# Mutating an antibody against a putative nucleotidyltransferase

The target was a putative nucleotidyltransferase from Bacteroidota, and the binder an antibody Fv. Nothing was measured in a lab: the structures were predicted, and each effect was judged from the modelled interface.

Target: MEIINIHTKTLERLCQKYSVKRMYVFGSVTTPLFTQESDLDFLIDFDDKLDFATYANNFFLLQEELSNLFHRKIDLITEKSLRNPYLIESINASKKMIYGSE

Starting design: VH: QVHLEESGGGLVKPGGSLRLSCVASGFTFSSYSMSWIRQAPGKGLEWLSYINPDSDHISNADSMKGRFTISRDNARSSLYLQVHSLRVEDTAVYYCARILFLKSKNSEYFDHWGQGTLVTVSS VL: QSALTQPPSASGTPGQRVTISCSGSSSNILFYSVHWYQQLPGTAPKLLIYSNNNRPSGVPDRFSGSRSGTSASLAISGLRSEDEADYYCAAFDFLLDGHVFGTGTKVTVL

Co-folded model of the target and the binder:
Amino acid sequence: MEIINIHTKTLERLCQKYSVKRMYVFGSVTTPLFTQESDLDFLIDFDDKLDFATYANNFFLLQEELSNLFHRKIDLITEKSLRNPYLIESINASKKMIYGSE
Amino acid sequence: QVHLEESGGGLVKPGGSLRLSCVASGFTFSSYSMSWIRQAPGKGLEWLSYINPDSDHISNADSMKGRFTISRDNARSSLYLQVHSLRVEDTAVYYCARILFLKSKNSEYFDHWGQGTLVTVSS
Amino acid sequence: QSALTQPPSASGTPGQRVTISCSGSSSNILFYSVHWYQQLPGTAPKLLIYSNNNRPSGVPDRFSGSRSGTSASLAISGLRSEDEADYYCAAFDFLLDGHVFGTGTKVTVL
Repeated sequence: MEIINIHTKTLERLCQKYSVKRMYVFGSVTTPLFTQESDLDFLIDFDDKLDFATYANNFFLLQEELSNLFHRKIDLITEKSLRNPYLIESINASKKMIYGSE
Repeated sequence: QVHLEESGGGLVKPGGSLRLSCVASGFTFSSYSMSWIRQAPGKGLEWLSYINPDSDHISNADSMKGRFTISRDNARSSLYLQVHSLRVEDTAVYYCARILFLKSKNSEYFDHWGQGTLVTVSS
Repeated sequence: QSALTQPPSASGTPGQRVTISCSGSSSNILFYSVHWYQQLPGTAPKLLIYSNNNRPSGVPDRFSGSRSGTSASLAISGLRSEDEADYYCAAFDFLLDGHVFGTGTKVTVL
């Protein structure tokens, strides 16, 4: 979690820039198993008012900016893309909100 | 360990019907989503259908709607594909596959495949 | 129906690096992980790479994958004769509410 906390202000600016309503981290970064070689896993929900073209463009650009910020592999997942209930349960068990509100 | 065995293929005339079966062993079949995938001779892979463990979420490729019905019998560890109104272009090897997910990604993938069963539609 | 686009063939001599592209769209690869399957002649497909860049147990580390934007790539370094096979990418597509496979690439070892 410390690698996330260092960049709190930058992450807030990126979320505002790309109309992200909520951002979470999940997976290894929330556990003692996190290493310098671990991927960073983000779950986001965009503003409901975005048309699809803007939604897709913002997703692509946000993924690039997160990769540049952290200099490692980034898995960016939207809440709308999740379909499997077992995966959703696993993410919900480990996720920690880093931007937005309940 | 994980084993999937398809059966029920064969030679059939256009307009005919077949029921394909896939018997699973080496894992708890009732806990896994399953798919059917086919491959025409000399062609690529084509996803056909998906069914979740409880059979309450089924998805079919557009090309299969109305003619193919996926089902399962968890007590017999078996997956089925009922195929109707067969056409020559349905000639293919039909595979069953087990679906798996990973915690860190929104991924579904086919981690184990059967050997396939050949369906030949010829007049 | 819809397919991810792959080159129909690729070739190399033993020891060379071969790459296979997989082109998709914003309805599939942009949002969903890419998986790769190897099909040796006369056999069923086998999982080769899952979730973009992960190798199942038993797959050599000379196989690697990547995803960027709407495209993905499989690389085979140190090409060997046993790598002669067909290779397929796959991803979920939310418009189809289902999976799509790539058109397939035949790798030939010269």

Numbering is sequential along each chain; residues not marked heavy or light are the target's.

Light CDR1 lay on a hydrophobic patch comprising Phe52, Tyr55, Ala56, Phe59 and Phe60, while light CDR3 met Arg83. Heavy CDR3 reached Asp75, Ile77, Ser81 and Asn84. Each candidate was made from and compared with the reference, the best design so far.

## 1. Light F92E

Light Phe92 packed against Arg83. Our model estimated that glutamate diminished binding, and no reliable pose emerged. Arginine stacks well on aromatic rings, and an opposite charge apparently could not substitute.

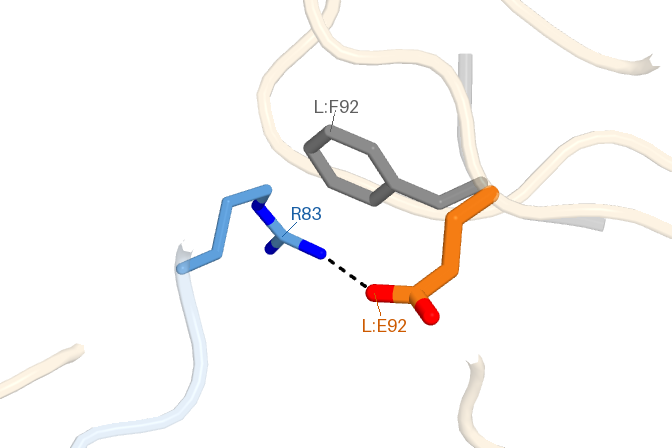
Light F92E beside Arg83, with the old side chain gray, the new orange and target residues blue. Each close-up shows one of several predicted models, with close polar atoms joined by dashes; the text goes by what most predictions agree on, which may be fewer bonds.

## 2. Heavy K103R/S104Y, light Y32W

Both heavy residues grazed Phe26 and Leu87; light Tyr32 hydrogen-bonded to the Ser81 backbone. The trio shifted predicted binding very unfavorably, leaving the pose uncertain. Losing the tyrosine hydroxyl may have contributed.

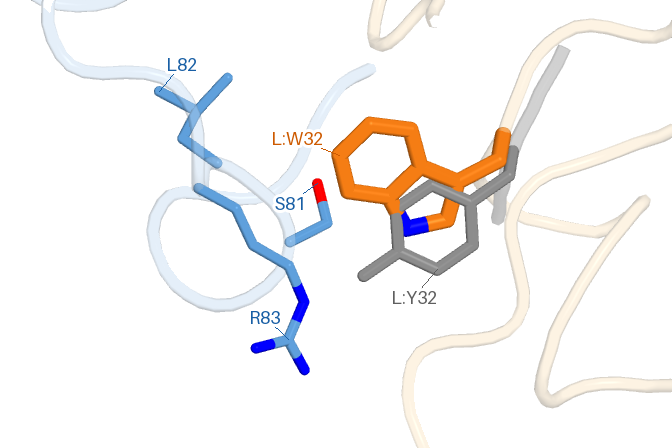
Light Y32W overlaid on the earlier pose, near Ser81, Leu82 and Arg83.

## 3. Heavy K105N/N106Y, light L30I

Heavy Lys105 paired with Asp75, heavy Asn106 hydrogen-bonded to Ser81, and light Leu30 touched Ala56, Phe59 and Phe60. This candidate was expected to bind far worse and could not be placed confidently. Disturbing three contacts at once left no single culprit.

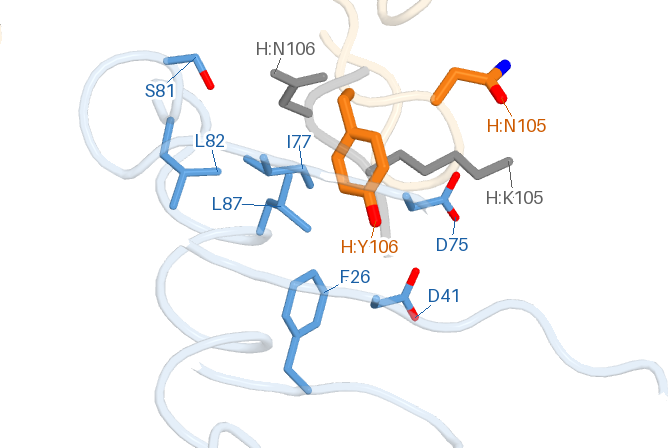
Heavy K105N/N106Y near Asp75, Ile77 and Ser81.

## 4. Heavy S104E

Heavy Ser104 lightly touched Phe26, Asp41 and their neighbors. We estimated essentially no change in binding. Glutamate remained just as peripheral, which probably made its charge tolerable.

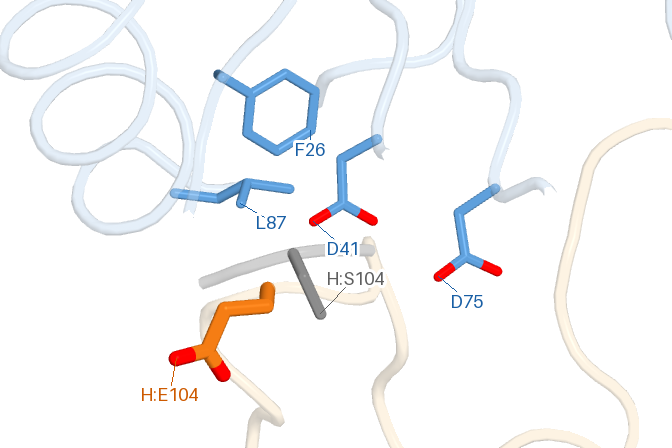
Heavy S104E with Phe26, Asp41, Asp75 and Leu87.

## 5. Heavy F101W/S104A/K105Q

Heavy Phe101 rested on Asn84, beside the loosely engaged heavy Ser104 and the heavy Lys105 salt bridge. These mutations moved predicted binding unfavorably, without a dependable pose. The lost charge or the larger ring could have been responsible.

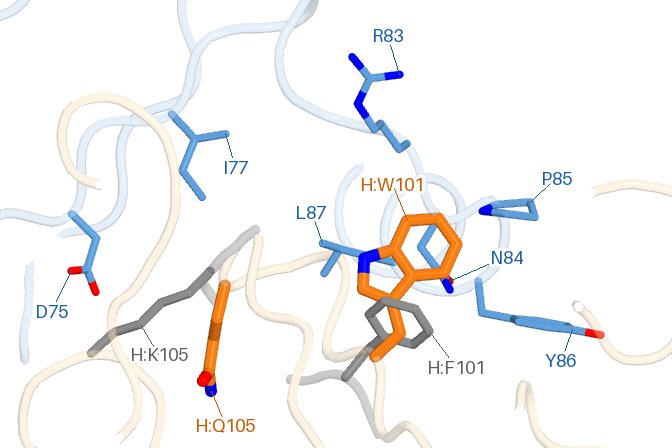
Heavy F101W/K105Q superposed on the earlier pose, near Asp75 and Asn84.

## 6. Heavy P53G/K103E, light S26F

Heavy Pro53 brushed Tyr86, heavy Lys103 brushed Ser90, and light Ser26 packed on Phe52. Much weaker binding was predicted, with no settled pose. Added flexibility, reversed charge and crowding were all plausible causes.

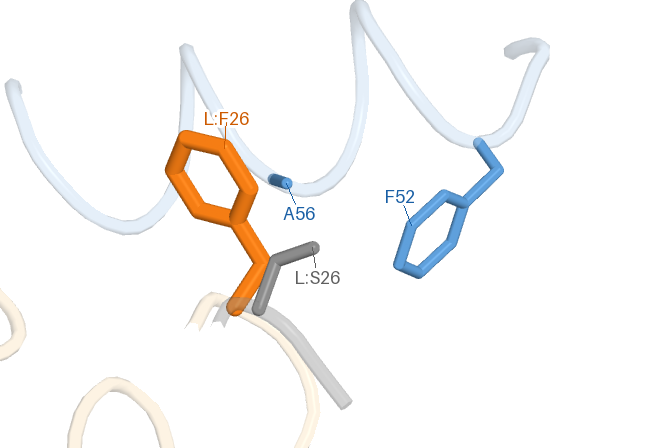
Light S26F beside Phe52 and Ala56.

## 7. Heavy N106R/S107L, light D97Y

Heavy Asn106 contacted Ile77 and Ser81, heavy Ser107 skimmed Leu87, and light Asp97 paired with Arg83. The model estimated sharply diminished binding and gave no trustworthy pose. Tyrosine cannot keep that salt bridge, and arginine may have fitted poorly.

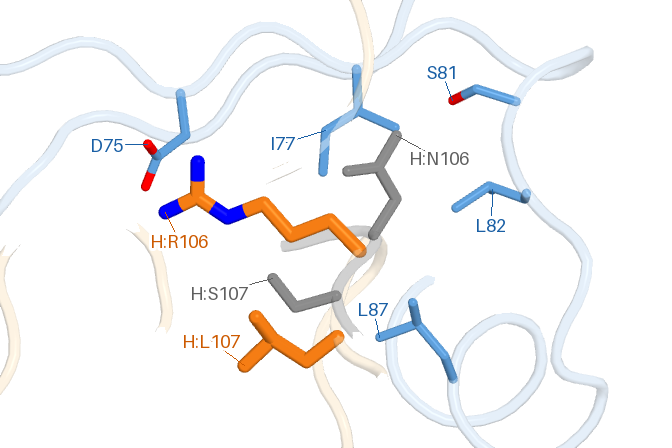
Heavy N106R/S107L overlaid on the earlier pose, near Ile77, Ser81 and Leu87.

## 8. Heavy S104W, light L30V/F94V

Heavy Ser104 was marginal, whereas light Leu30 and light Phe94 covered the hydrophobic patch. Together the mutations left predicted binding about where it was. Tryptophan packed on Phe26, Gly27, Ser90, Ile91 and Ser94, but light Val30 kept only Ala56 and light Val94 lost Phe52. Gains and losses may have cancelled.

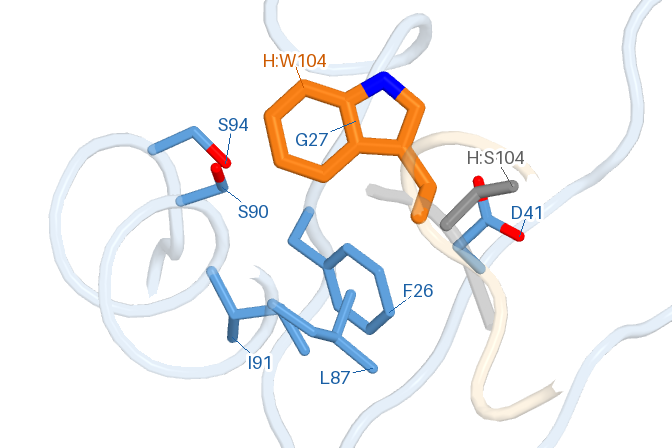
Heavy S104W among Phe26, Gly27, Ser90, Ile91 and Ser94.

## 9. Heavy N106I/E108V, light L30V

Heavy Asn106 bonded to Ser81, heavy Glu108 grazed Asn84, and light Leu30 lay on the patch. This candidate was expected to bind much worse, and its pose was unresolved. Light L30V had appeared in a neutral combination, so suspicion fell more on the lost polar groups.

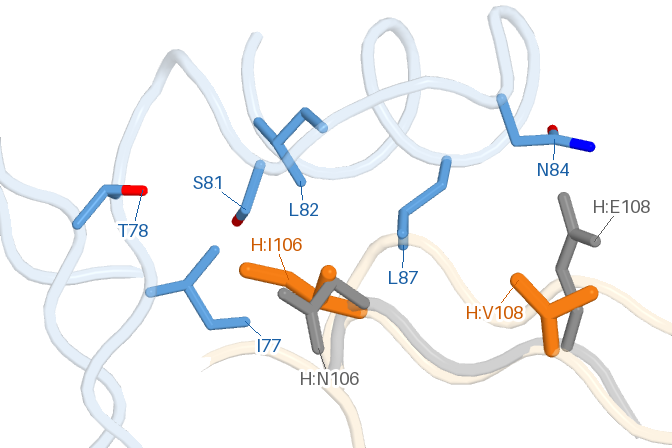
Heavy N106I/E108V laid onto the earlier pose, near Ile77, Ser81 and Asn84.

## 10. Heavy S33D

Heavy Ser33, in CDR1, had no steady target contact. Our model estimated that aspartate greatly boosted binding, and this became the reference. It made no steady contact either, but heavy Tyr50 gained a hydrogen bond to Arg83, heavy Phe101 reached Pro85, and the heavy Leu102 backbone bonded to Asn84. Heavy Asn106 lost one bond to Ser81. The benefit was presumably indirect, perhaps through loop positioning.

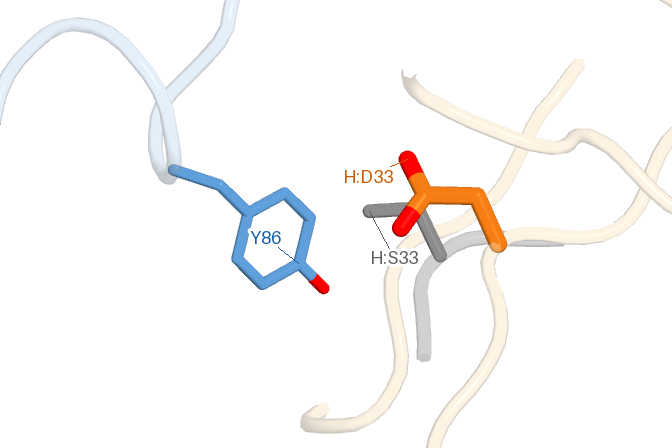
Heavy S33D with Tyr86.

## 11. Heavy K105R

Heavy Lys105 now bridged Asp39, Asp41 and Asp75. Arginine left modelled binding roughly unchanged. It retained Asp39 and Asp75, suggesting that either cation suited this acidic cluster.

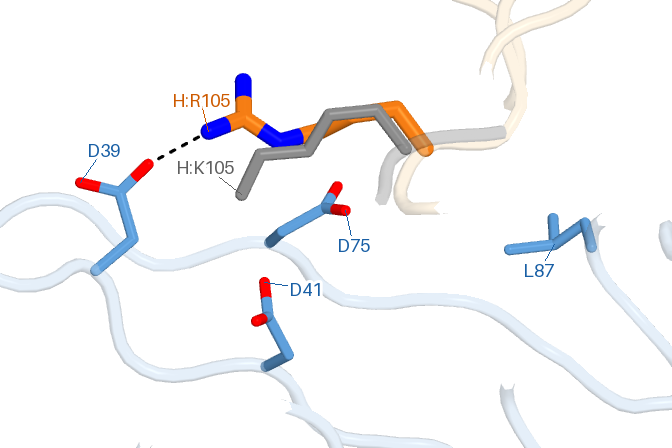
Heavy K105R with Asp39, Asp41 and Asp75.

## 12. Heavy N106G, light Y32R/N53R

Heavy Asn106 bonded to the backbone of Ser81, Arg83 and Asn84; light Tyr32 packed on Ser81 and Arg83, and light Asn53 bonded to Lys73. Far poorer binding was predicted, with no credible pose. Glycine removed a well-connected side chain, and the arginines may have repelled Arg83 and Lys73.

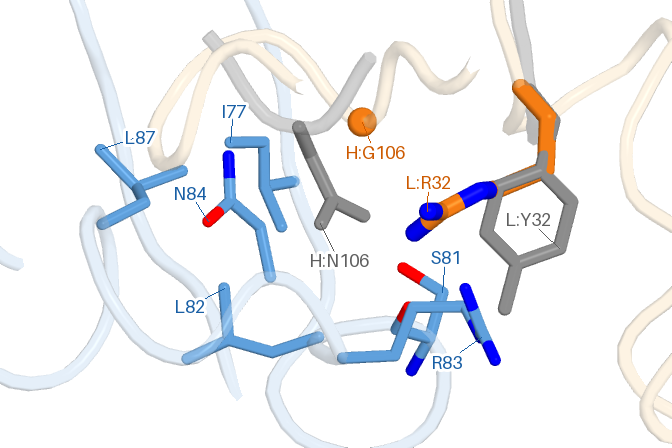
Heavy N106G and light Y32R overlaid on the earlier pose, near Ser81, Arg83 and Asn84.

## 13. Heavy L102H/S104T, light H99Y

Heavy Leu102 bonded to Asn84 through its backbone, heavy Ser104 remained peripheral, and light His99 had no stable contact. Estimated binding improved, and all three were carried forward. Histidine kept the backbone bond, threonine skimmed Leu87 and tyrosine grazed Arg83, while heavy Tyr50 lost its bond. These contacts did not explain the gain.

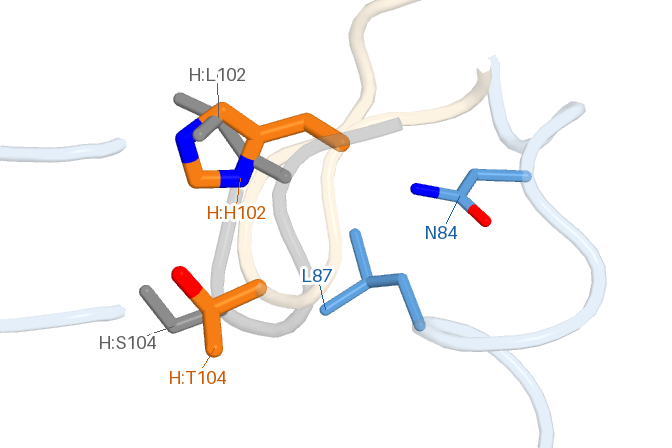
Heavy L102H/S104T beside Asn84 and Leu87.

## 14. Heavy H57D

Heavy His57, in CDR2, did not steadily touch the target. Aspartate left predicted binding much as it was. It too stayed clear, which probably explained the indifference.

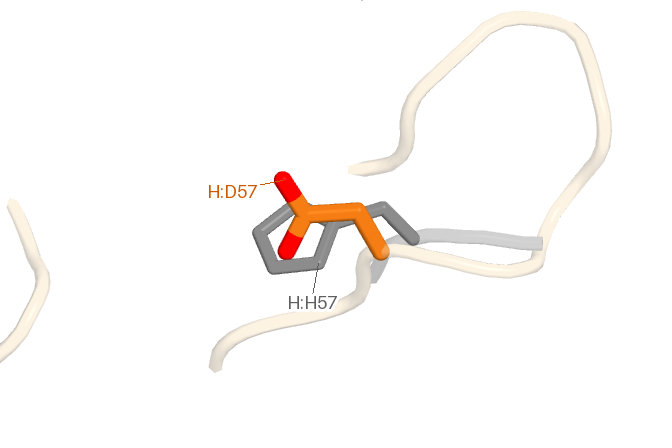
Heavy H57D, with no target residue close enough to draw.

## 15. Heavy K105R, light F92Q/D97E

Heavy Lys105 held the three aspartates, while light Phe92 and light Asp97 flanked Arg83. This candidate was expected to bind far worse. The pose shifted, and both new light residues only brushed Arg83. Heavy K105R alone had been neutral earlier, so the loosened grip on Arg83 was the likelier cause.

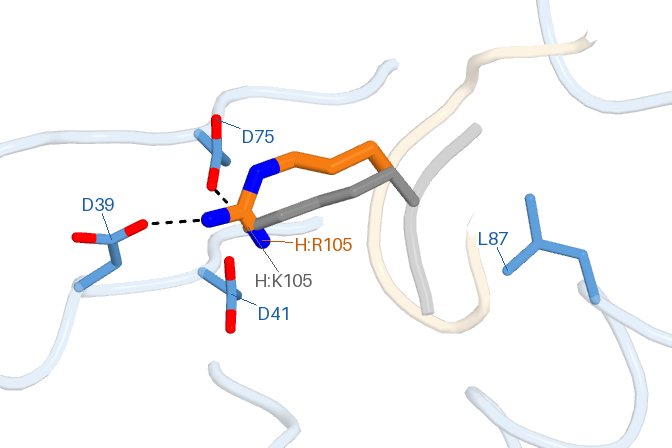
Heavy K105R near Asp39, Asp41, Asp75 and Leu87.

## 16. Heavy F101L/S107N, light F31W

Heavy Phe101 covered Asn84, Pro85 and Tyr86, heavy Ser107 grazed Asn84, and light Phe31 packed on Tyr55, Phe59 and Thr78. The model estimated a steep loss of binding and found no convincing pose. Reshaping two aromatic contacts may have spoiled the fit.

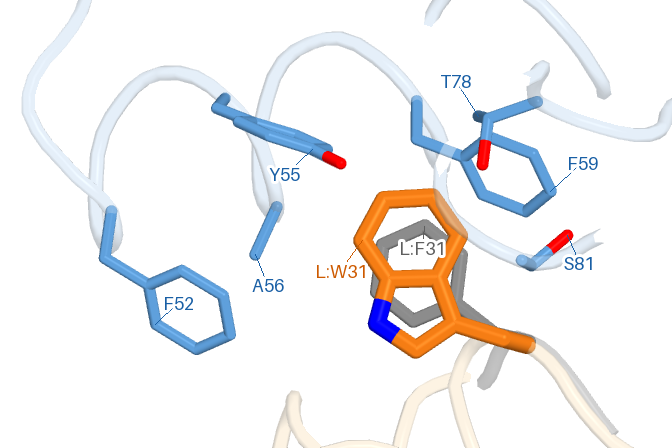
Light F31W among Phe52, Tyr55, Phe59 and Thr78.

## 17. Heavy S31K/L100N, light N53S

Neither heavy residue had a steady contact, and light Asn53 by now only grazed Lys73. The combination shifted predicted binding favorably and became the reference. Light Ser53 hydrogen-bonded to Lys73, heavy Lys31 brushed Tyr86, and heavy Asn100 stayed out of contact. Heavy CDR3 traded backbone bonds to Asn84 for contacts with Ser90 and Phe26, and heavy Tyr50 regained Arg83. No single mutation could be credited.

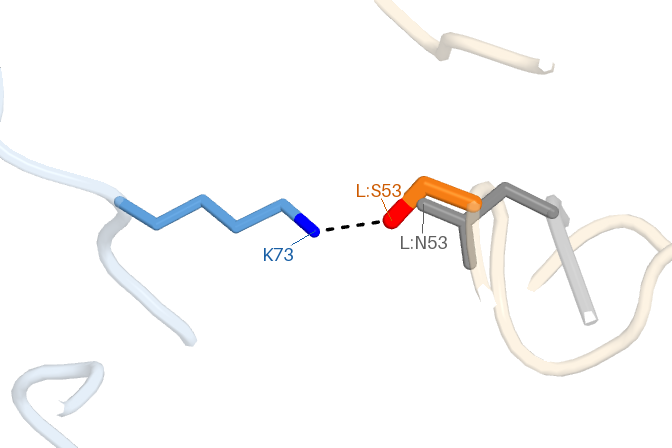
Light N53S beside Lys73.

## 18. Heavy F101Y, light S53G/Y99M

Heavy Phe101 packed on Asn84 and Tyr86, light Ser53 bonded to Lys73, and light Tyr99 skimmed Arg83. Weaker binding was predicted. Heavy Tyr101 added Pro85, but both light positions lost contact, and heavy CDR3 gave up Ser90 and Phe26 while regaining its Asn84 bonds. The losses seemingly outweighed the gains.

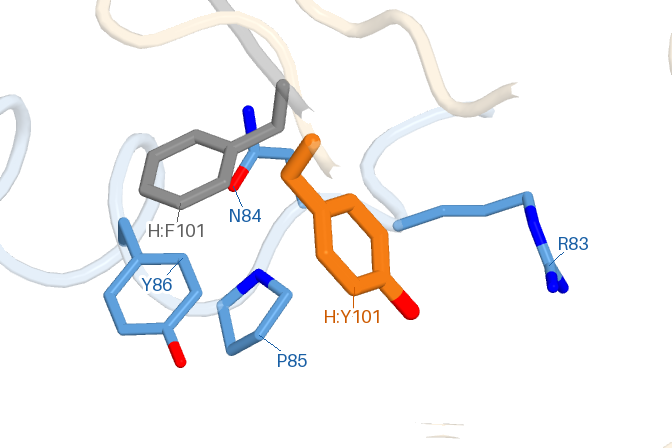
Heavy F101Y against Arg83, Asn84, Pro85 and Tyr86.

## What the predictions favored

Candidate 17 was best overall, carrying heavy S31K/S33D/L100N/L102H/S104T and light N53S/H99Y. It had a confidently modelled interface and far better predicted binding than the start.

Final design: VH: QVHLEESGGGLVKPGGSLRLSCVASGFTFSKYDMSWIRQAPGKGLEWLSYINPDSDHISNADSMKGRFTISRDNARSSLYLQVHSLRVEDTAVYYCARINFHKTKNSEYFDHWGQGTLVTVSS VL: QSALTQPPSASGTPGQRVTISCSGSSSNILFYSVHWYQQLPGTAPKLLIYSNSNRPSGVPDRFSGSRSGTSASLAISGLRSEDEADYYCAAFDFLLDGYVFGTGTKVTVL

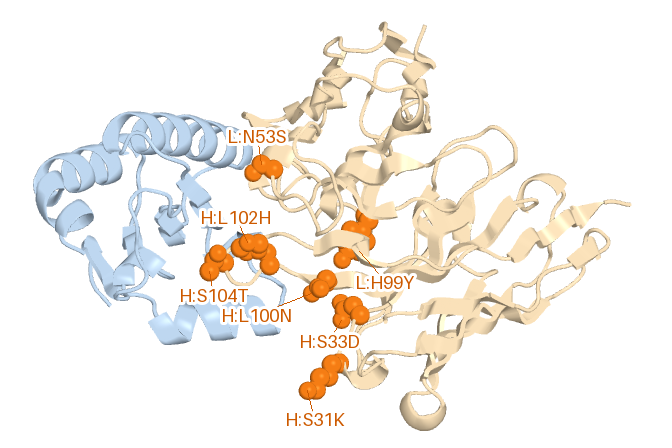
The final complex, target pale blue and binder pale orange, with mutated side chains as orange spheres.

The predictions favored hydrophobic side chains at light 30, 31 and 94 over the patch running from Phe52 to Phe60, and an aromatic at light 92 against Arg83, which heavy Tyr50 and heavy Glu108 also engaged. They favored a cation at heavy 105 for Asp39 and Asp75, phenylalanine at heavy 101 over Asn84 and Tyr86, and hydrogen bonds to Ser81 from heavy Asn106 and light Tyr32. Light Ser53 suited Lys73, and heavy 104 tolerated varied side chains.

The gains came from positions with few or no side-chain contacts, most clearly aspartate at heavy 33. The predictions argued against polar replacements for light Phe92, neutralizing heavy Lys105 or replacing heavy Asn106, although the last two were only tested alongside other mutations.